A phenylalanine on one of the target's helices offers its aromatic ring to any approaching protein. It shares the site with a run of acidic residues, several arginines, a tyrosine and a patch of leucine and alanine. The target is a DUF2383 domain-containing protein from Alphaproteobacteria, and its designed partner is a 92-residue minibinder. Every structure and outcome here comes from computation, with no laboratory measurement behind it.

Target sequence: MIDDATARNVRDAFDVIEEAYEFMLAYAAQGRRREGADGAGPSQIRRFLQRFRSATESLTSLLEGIPDDDAGGAFRERWLTDIQAVQSVIDMLLAQPSITSEMIDNTNGLIVMRSLLTELFFADQVMLPKR

Starting binder: SRKEFLKEKVDFIDDAVKRFAEAAEKAKGAGGVEELKVEADKVEGEVRDAAAKLKAVVNSENRPEYITAVWELQAHVGAFHKGLDKAEELAS

In silico complex, binder last:
């Protein structure tokens, strides 16, 4: 059984992922051929990708802490696999010298992005205790 | 924020509609442009309806409801841009 503290941490990670996803959708629409300067630190797109990445690490740790059982084991393993794929995509984007709107648009079109969000919807309704 | 995201999408839609009108005028007389204009008007209506639905759920605590509205809007915006690409090709 998933306790309230774990459920809160999963839902907090989802909040971070949603905000980053919204920014990625907006960035894709801007038509940028070059990543803009946003002051001395990383650009906004890099900051949101880094936050997304960190939230997936939190999810990985939380999911690996849940005991494996018959009903949830295959779903949990599929979810962890999708998280790893999204992490890899983010790492590849962060490795680029400049993150263009087209790169983000193609990222937003990946089936695994929607799968990750849908897995979070399912977990919130079926695995986590009610708020 | 969700409200900032919505505003950026509406501004993006308004810009795309303006670009379509400019391209269609530049391509005036080209074969197929009047059919593109009719289709673009229909798709613009669908985009505006999807944006209104997203606005209606911008404060929803039901994340699937909000994200589904986002996905529907993105699909209609994509359809509009396909028409925009064709109009700009005819205008070039």
């Amino acid at each position: 059984m998933i306790d309230d503290a774990t459920a809160r941490n999963v839902r907090d990670a989802f909040d971070v992922i949603e905000e980053a996803y919204e920014f990625m959708l907006a960035y894709a629409a801007q038509g940028r051929r070059r990543e803009g300067a946003d002051g001395a630190g990383p650009s906004q797109i890099r900051r949101f990708l880094q936050r997304f990445r960190s939230a997936t690490e939190s999810l990985t740790s939380l999911l690996e802490g849940i005991p494996d059982d018959d009903a949830g084991g295959a779903f949990r393993e599929r979810w962890l696999t999708d998280i790893q794929a999204v992490q890899s995509v983010i790492d590849m984007l962060l490795a680029q010298p400049s993150i263009t709107s087209e790169m983000i648009d193609n990222t937003n079109g990946l089936i695994v992005m929607r799968s990750l969000l849908t897995e979070l919807f399912f977990a919130d309704q079926v695995m986590l205790p009610k708020r | 924020s969700r409200k900032e995201f919505l505003k950026e999408k509406v501004d993006f839609i308004d810009d795309a509609v303006k670009r379509f009108a400019e391209a269609a005028e530049k391509a005036k007389g080209a074969g197929g442009v009047e059919e593109l204009k009719v289709e673009a008007d229909k798709v613009e209506g669908e985009v505006r309806d999807a944006a209104a639905k997203l606005k209606a759920v911008v404060n929803s605590e039901n994340r699937p409801e909000y994200i589904t509205a986002v996905w529907e809007l993105q699909a209609h915006v994509g359809a509009f841009h396909k028409g925009l690409d064709k109009a700009e090709e005819l205008a070039s």

The binder meets the target with its first and third helices. On the first, Arg2 pairs with target Glu18, Phe5 rests against Glu22 and Leu25, and Phe12 against Ala29. The third contributes Arg63, Pro64, Tyr66, Ile67, Trp71 and Gln74, several of which gather around that target phenylalanine, Phe121. Each round is compared with the parent sequence, meaning the best design so far.

Round 1 makes Gln74Ile in the binder's third helix, and the prediction signals a large loss of affinity. Gln74 lies against target Leu25, whereas the isoleucine variant cannot be placed reliably on the target. A hydrophobic residue beside a leucine sounds attractive, but isoleucine branches close to the backbone and lacks a polar tip, and either difference may matter.

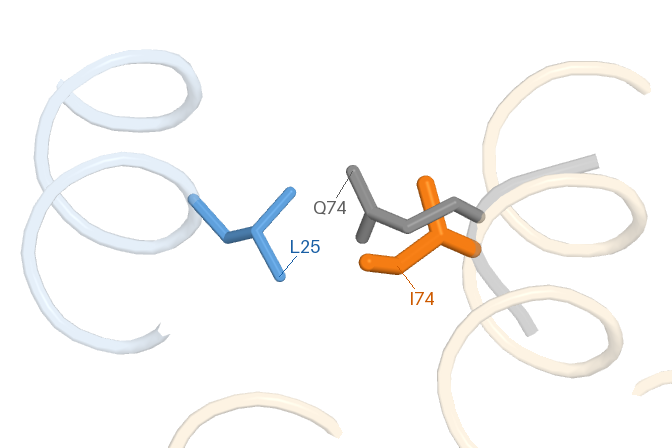
Gln74Ile beside target Leu25, with the old side chain in gray, the new one in orange and the target in blue. Throughout, dashed lines are the polar contacts of just the one model drawn; the text counts only contacts that most of the models share.

In round 2, if you make Val70Glu, one turn back along that helix, predicted binding goes down sharply. Val70 only grazes target Leu25, yet with glutamate there is no dependable model of the complex. The likely difficulty is a negative charge placed between a hydrophobic leucine and the target's acidic Glu22.

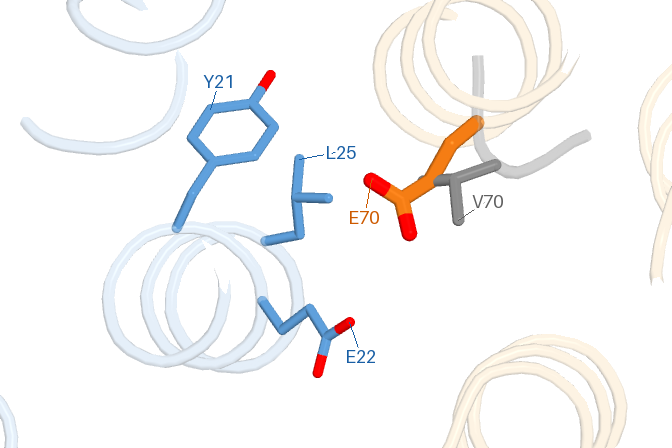
Val70Glu with target Tyr21, Glu22 and Leu25.

Round 3 sets Lys9Gln in the first helix and His81Gln in the third against the parent sequence, and the computed result is better. Neither original residue keeps a contact with the target. Afterward, Gln9 brushes target Ala26, while Gln81 still has no lasting partner. These contacts do little to explain the gain, and neither mutation can be credited alone. Both are carried forward.

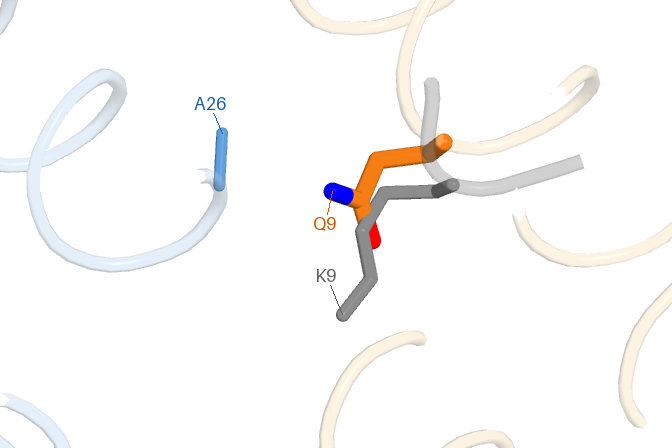
Lys9Gln beside target Ala26.

In round 4, the binder's first helix is altered by Phe5Trp, and its modelled grip is greatly loosened. Phe5 fits against target Glu22 and Leu25, but the tryptophan variant has no convincing bound arrangement. Both side chains are aromatic, so size or shape is the probable cause: the larger indole may not fit where a phenyl ring does.

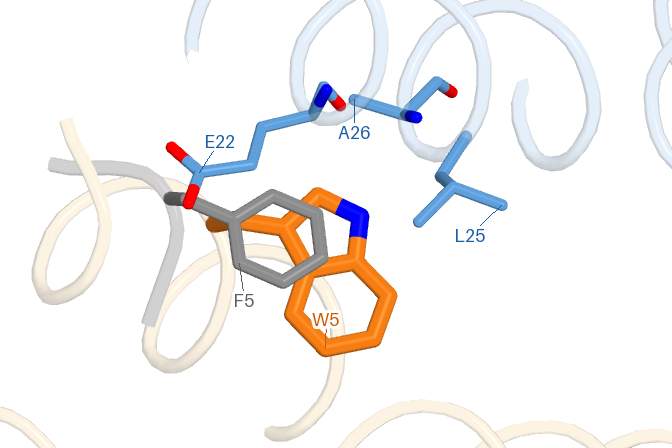
Phe5Trp with target Glu22, Leu25 and Ala26.

The round 5 variant, Gln9Ile, is predicted to bind about as well as the parent sequence. Glutamine lightly touches target Ala26, and isoleucine skims both Leu25 and Ala26. Polar and hydrophobic side chains fare alike here, which suggests that this position is too peripheral to bury much surface. Gln9 stays.

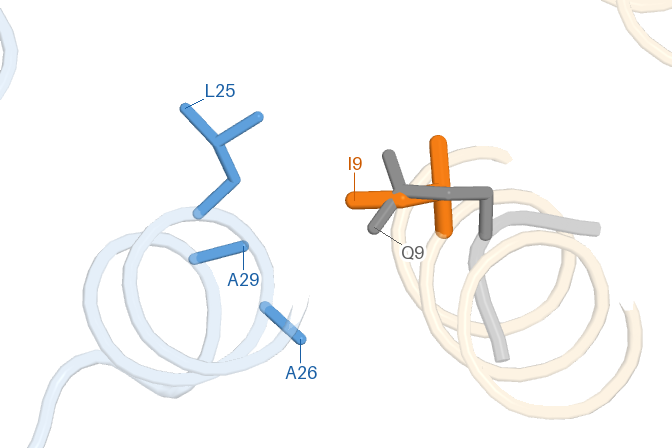
Gln9Ile with target Leu25, Ala26 and Ala29.

In round 6, Ser1Tyr, at the binder's amino terminus, weakens predicted binding. Serine scarcely reaches target Glu19 and Glu22, while tyrosine lies against both. Binder Phe5 also gains contact with target Ala26, and binder Ile67 with target Glu18. More contact is evidently no guarantee of a better design. The ring may shield acidic groups from water without offering a compensating charge.

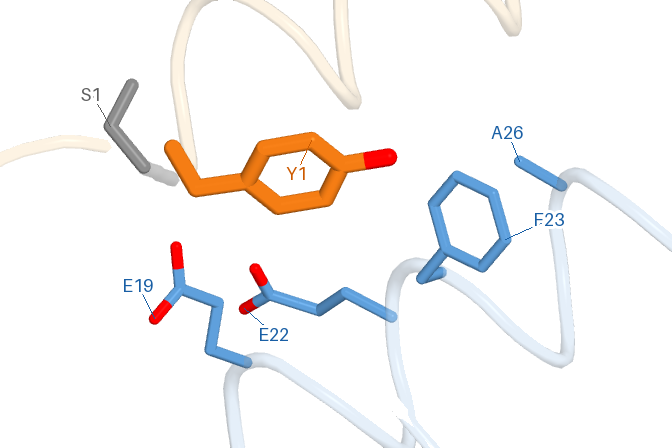
Ser1Tyr with target Glu19, Glu22, Phe23 and Ala26.

Round 7 combines Ser1Thr with Arg63Glu, and the calculation points to a large affinity loss. In the parent sequence, binder Arg63 rests on target Phe14 and Phe121 and forms salt bridges with Asp15 and Glu18. The variant yields no trustworthy complex. Reversing a charge beside those acids seems more disruptive than adding a methyl group at the terminus, though the pair does not separate the effects.

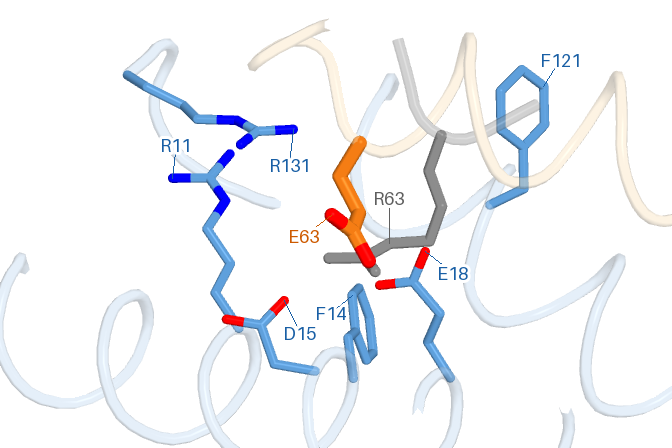
Arg63Glu with target Arg11, Phe14, Asp15, Glu18, Phe121 and Arg131.

In round 8, if you make Arg2Asn and Tyr66His together, expected binding falls steeply. Binder Arg2 has a salt bridge to target Glu18, and binder Tyr66 lies across Glu18 and Glu22, hydrogen bonding to the latter. The variant's placement is uncertain. Asparagine has no charge and histidine has less reach than tyrosine, so either mutation could undermine the hold on this acidic stretch.

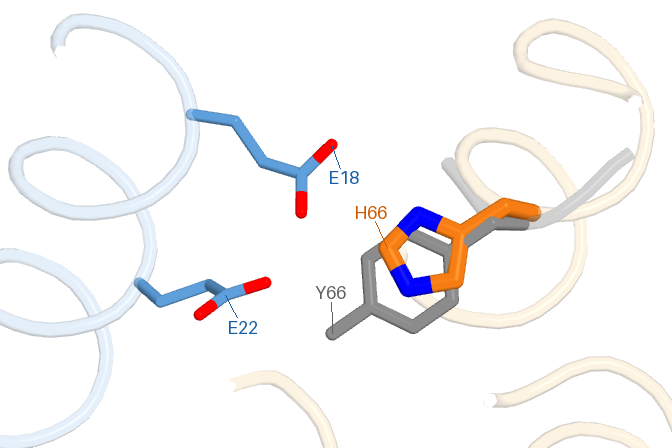
Tyr66His near target Glu18 and Glu22, with the variant laid onto the earlier design's pose.

Round 9 compares Phe5Leu plus Arg63Lys with the parent sequence, and the computed result is far worse. The parent's Phe5 covers target Glu22 and Leu25 and its Arg63 spans aromatic and acidic residues, but no clear binding mode emerges for the variant. Both mutations look conservative. Still, leucine gives up the flat ring, and lysine keeps the charge without arginine's broad, hydrogen-bonding guanidinium group. Either or both may be responsible.

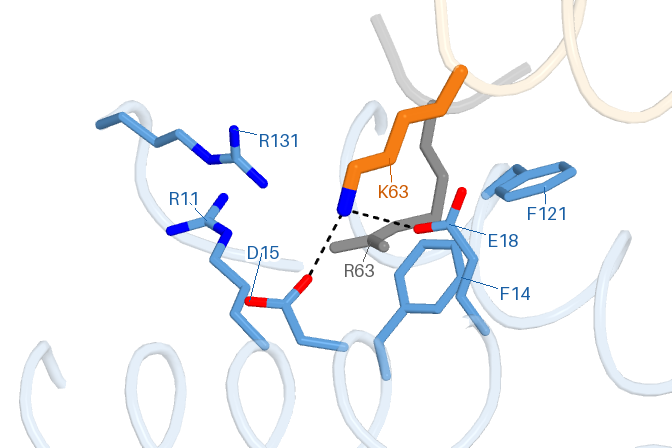
Arg63Lys with target Arg11, Phe14, Asp15, Glu18, Phe121 and Arg131.

In round 10, the binder is altered by Pro64Gln, and its modelled grip is tightened. This position, near the start of the third helix, leans on target Phe121 both before and after, so no new partner explains the gain. Glutamine restores a backbone amide hydrogen and has a flexible side chain, which may let the helix settle more comfortably against the ring. Gln64 joins the parent sequence.

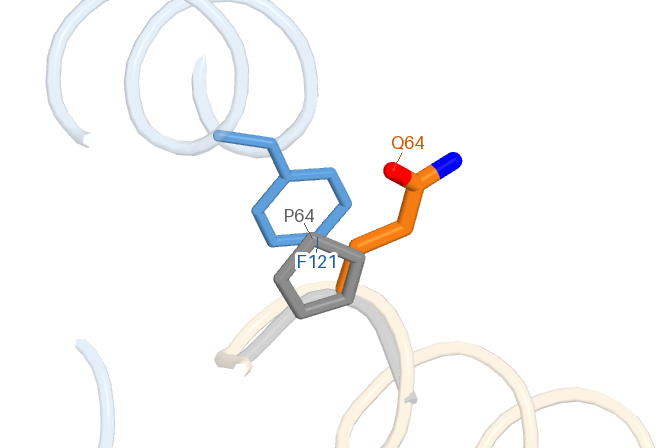
Pro64Gln beside target Phe121.

The round 11 variant, Glu72Ala, behaves in the prediction much like the parent sequence. Although position 72 belongs to the binder's third helix, neither side chain maintains contact with the target. Successive helical residues point about 100 degrees apart, so a neighbor of an interface residue can plausibly face away and matter little. Glu72 is retained.

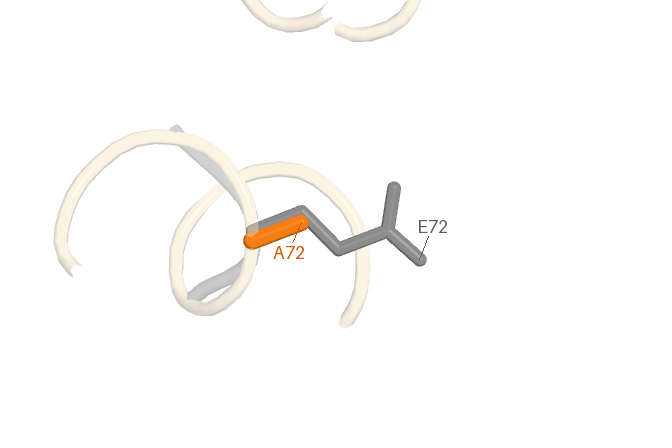
Glu72Ala, with no target residue close enough to be drawn.

In round 12, Ile67Glu greatly weakens predicted binding. Ile67, on the binder's third helix, sits against target Phe121. With glutamate the binder adopts a different pose, in which the new side chain presses on target Glu18 and lies near the negative charges of both Glu18 and Glu22. The mutation appears to trade a well-matched hydrophobic contact for repulsion.

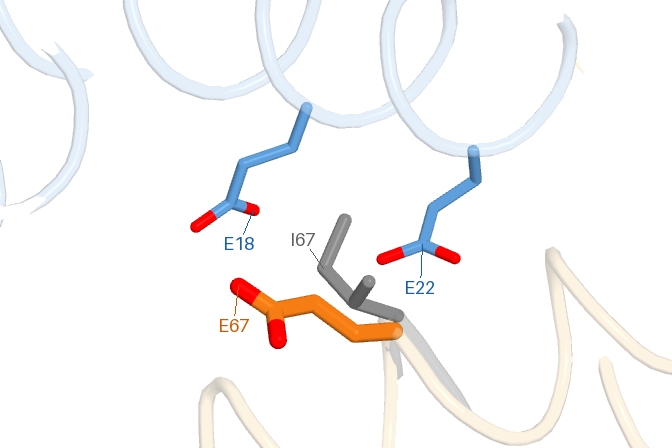
Ile67Glu near target Glu18 and Glu22, with the old binder laid onto the new pose.

Round 13 makes Tyr66Asn, and the prediction signals a large drop in affinity. The binder's tyrosine covers target Glu18 and Glu22 and hydrogen bonds to Glu22, while the asparagine variant finds no reliable seat. Unlike round 8, this round isolates position 66. Asparagine and histidine can both form hydrogen bonds, so the inference is that tyrosine's reach and ring surface count as well.

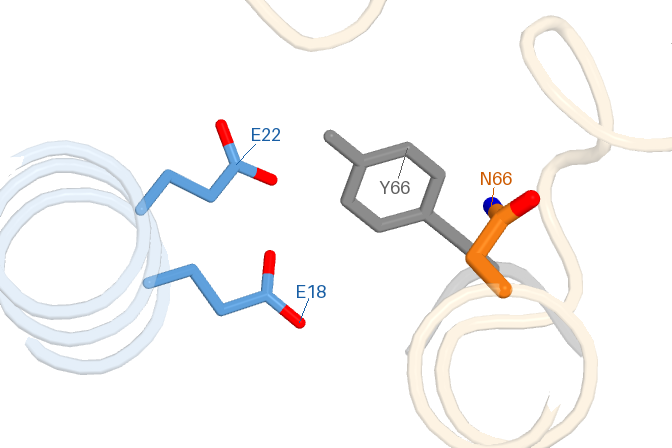
Tyr66Asn with target Glu18 and Glu22.

In round 14, if you make Trp71Glu, predicted binding goes up sharply. Trp71, in the binder's third helix, hydrogen bonds to target Tyr21 and lies against Arg114, Leu117 and Phe121. Glutamate keeps a hydrogen bond to Tyr21, nestles against Tyr21 and Leu25, and forms a salt bridge with Arg114. That complementary charge probably explains why glutamate suits this position when it fares so poorly at 67 and 70.

The rest of the interface adjusts too, and may contribute. Binder Phe5 exchanges target Leu25 for Ala26, binder Phe12 moves from target Ala29 to Gln30, and binder Glu61 gains a backbone hydrogen bond with target Gln125. Glu71 is carried forward.

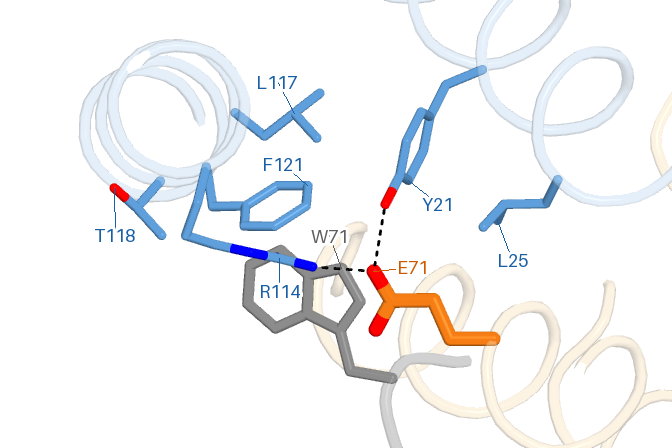
Trp71Glu with target Tyr21, Leu25, Arg114, Leu117, Thr118 and Phe121.

Round 15 sets Glu61Ser against the parent sequence, and the computed result is roughly equivalent. In the loop before the binder's third helix, the backbone hydrogen bond with target Gln125 gives way to glancing contacts with Asp124, Gln125 and Arg131. That bond seems either to contribute little or to be easily compensated. Glu61 stays.

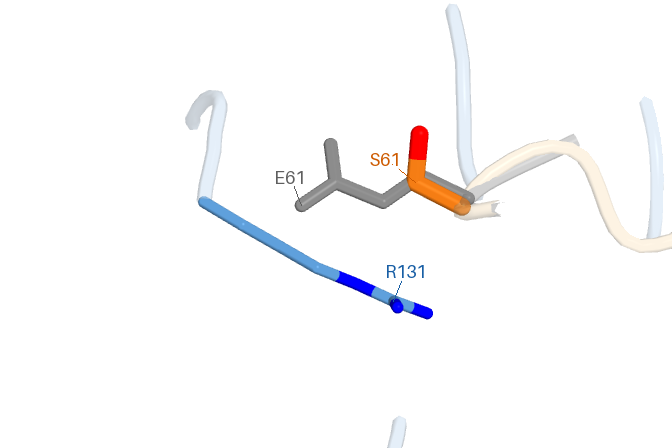
Glu61Ser beside target Arg131.

In round 16, the binder is altered by Arg63Phe, and its modelled grip becomes far looser. By now Arg63 forms salt bridges with target Asp15, Glu18 and Asp124 while resting on Phe14 and Phe121, despite the nearby positive charge of Arg131. Phenylalanine touches Phe14, Glu18, Leu117 and Phe121 but cannot pair with the acids. Binder Glu61 also loses its hydrogen bond, and binder Ile67 its contacts with target Glu18 and Phe121. Aromatic packing apparently cannot replace charge pairing here.

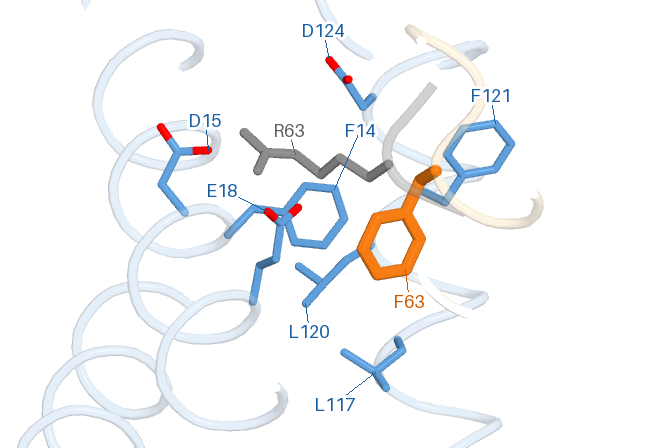
Arg63Phe with target Phe14, Asp15, Glu18, Leu117, Leu120, Phe121 and Asp124.

The round 17 variant, Arg63Pro, is predicted to be a weaker binder than the parent sequence. Proline fits against target Phe14, Phe121 and Asp124, but the salt bridges are gone. The penalty is smaller than with phenylalanine, perhaps because proline is compact and tolerated near the start of a helix. Arg63 is retained.

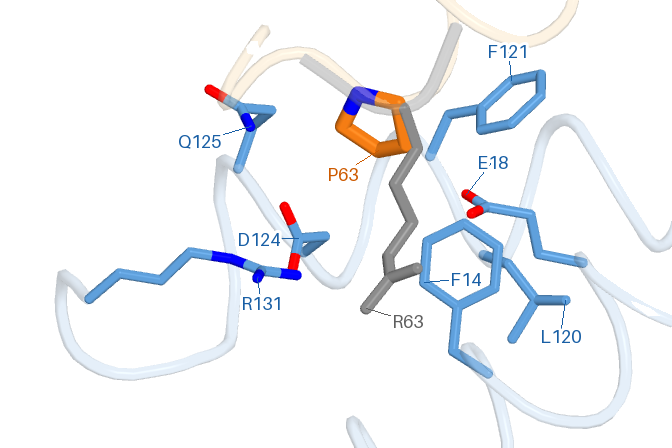
Arg63Pro with target Phe14, Glu18, Leu120, Phe121, Asp124, Gln125 and Arg131.

The best design overall is the round 14 variant, which carries Lys9Gln, Pro64Gln, Trp71Glu and His81Gln. It ranks far above the starting binder, and its interface is predicted with confidence.

Final binder: SRKEFLKEQVDFIDDAVKRFAEAAEKAKGAGGVEELKVEADKVEGEVRDAAAKLKAVVNSENRQEYITAVEELQAHVGAFQKGLDKAEELAS

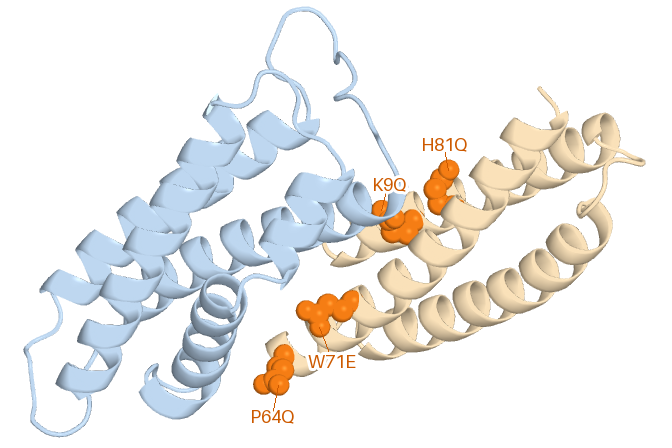
The whole final complex, with the target in pale blue, the binder in pale orange and the side chains that differ from the start as orange spheres.

Against this target, the predictions favor a binder whose third helix matches the local chemistry turn by turn. Position 63 does best with arginine, which can lie on target Phe14 and Phe121 while reaching the surrounding acids. Position 66 calls for tyrosine over target Glu18 and Glu22, and position 67 for a hydrophobic residue such as isoleucine against Phe121. Glutamine is preferred to proline at 64, and glutamate is strongly preferred to tryptophan at 71, facing target Tyr21 and Arg114. Valine at 70 and glutamine at 74 suit the surface around target Leu25, with binder Val77 and Gln81 extending the contact to Ala29 and Gln30.

On the first helix, the predictions favor phenylalanine at position 5. Binder Arg2 supplies a salt bridge to target Glu18, although its contribution is never tested alone. Binder positions 9, 61 and 72 tolerate some change. The choices to avoid are glutamate at 67 or 70, larger rings at 1 or 5, isoleucine at 74, a shorter side chain at 66, and giving up the arginine at 63. In these models, an added charge helps where an opposite charge is within reach, and extra bulk or contact alone does not make a better design.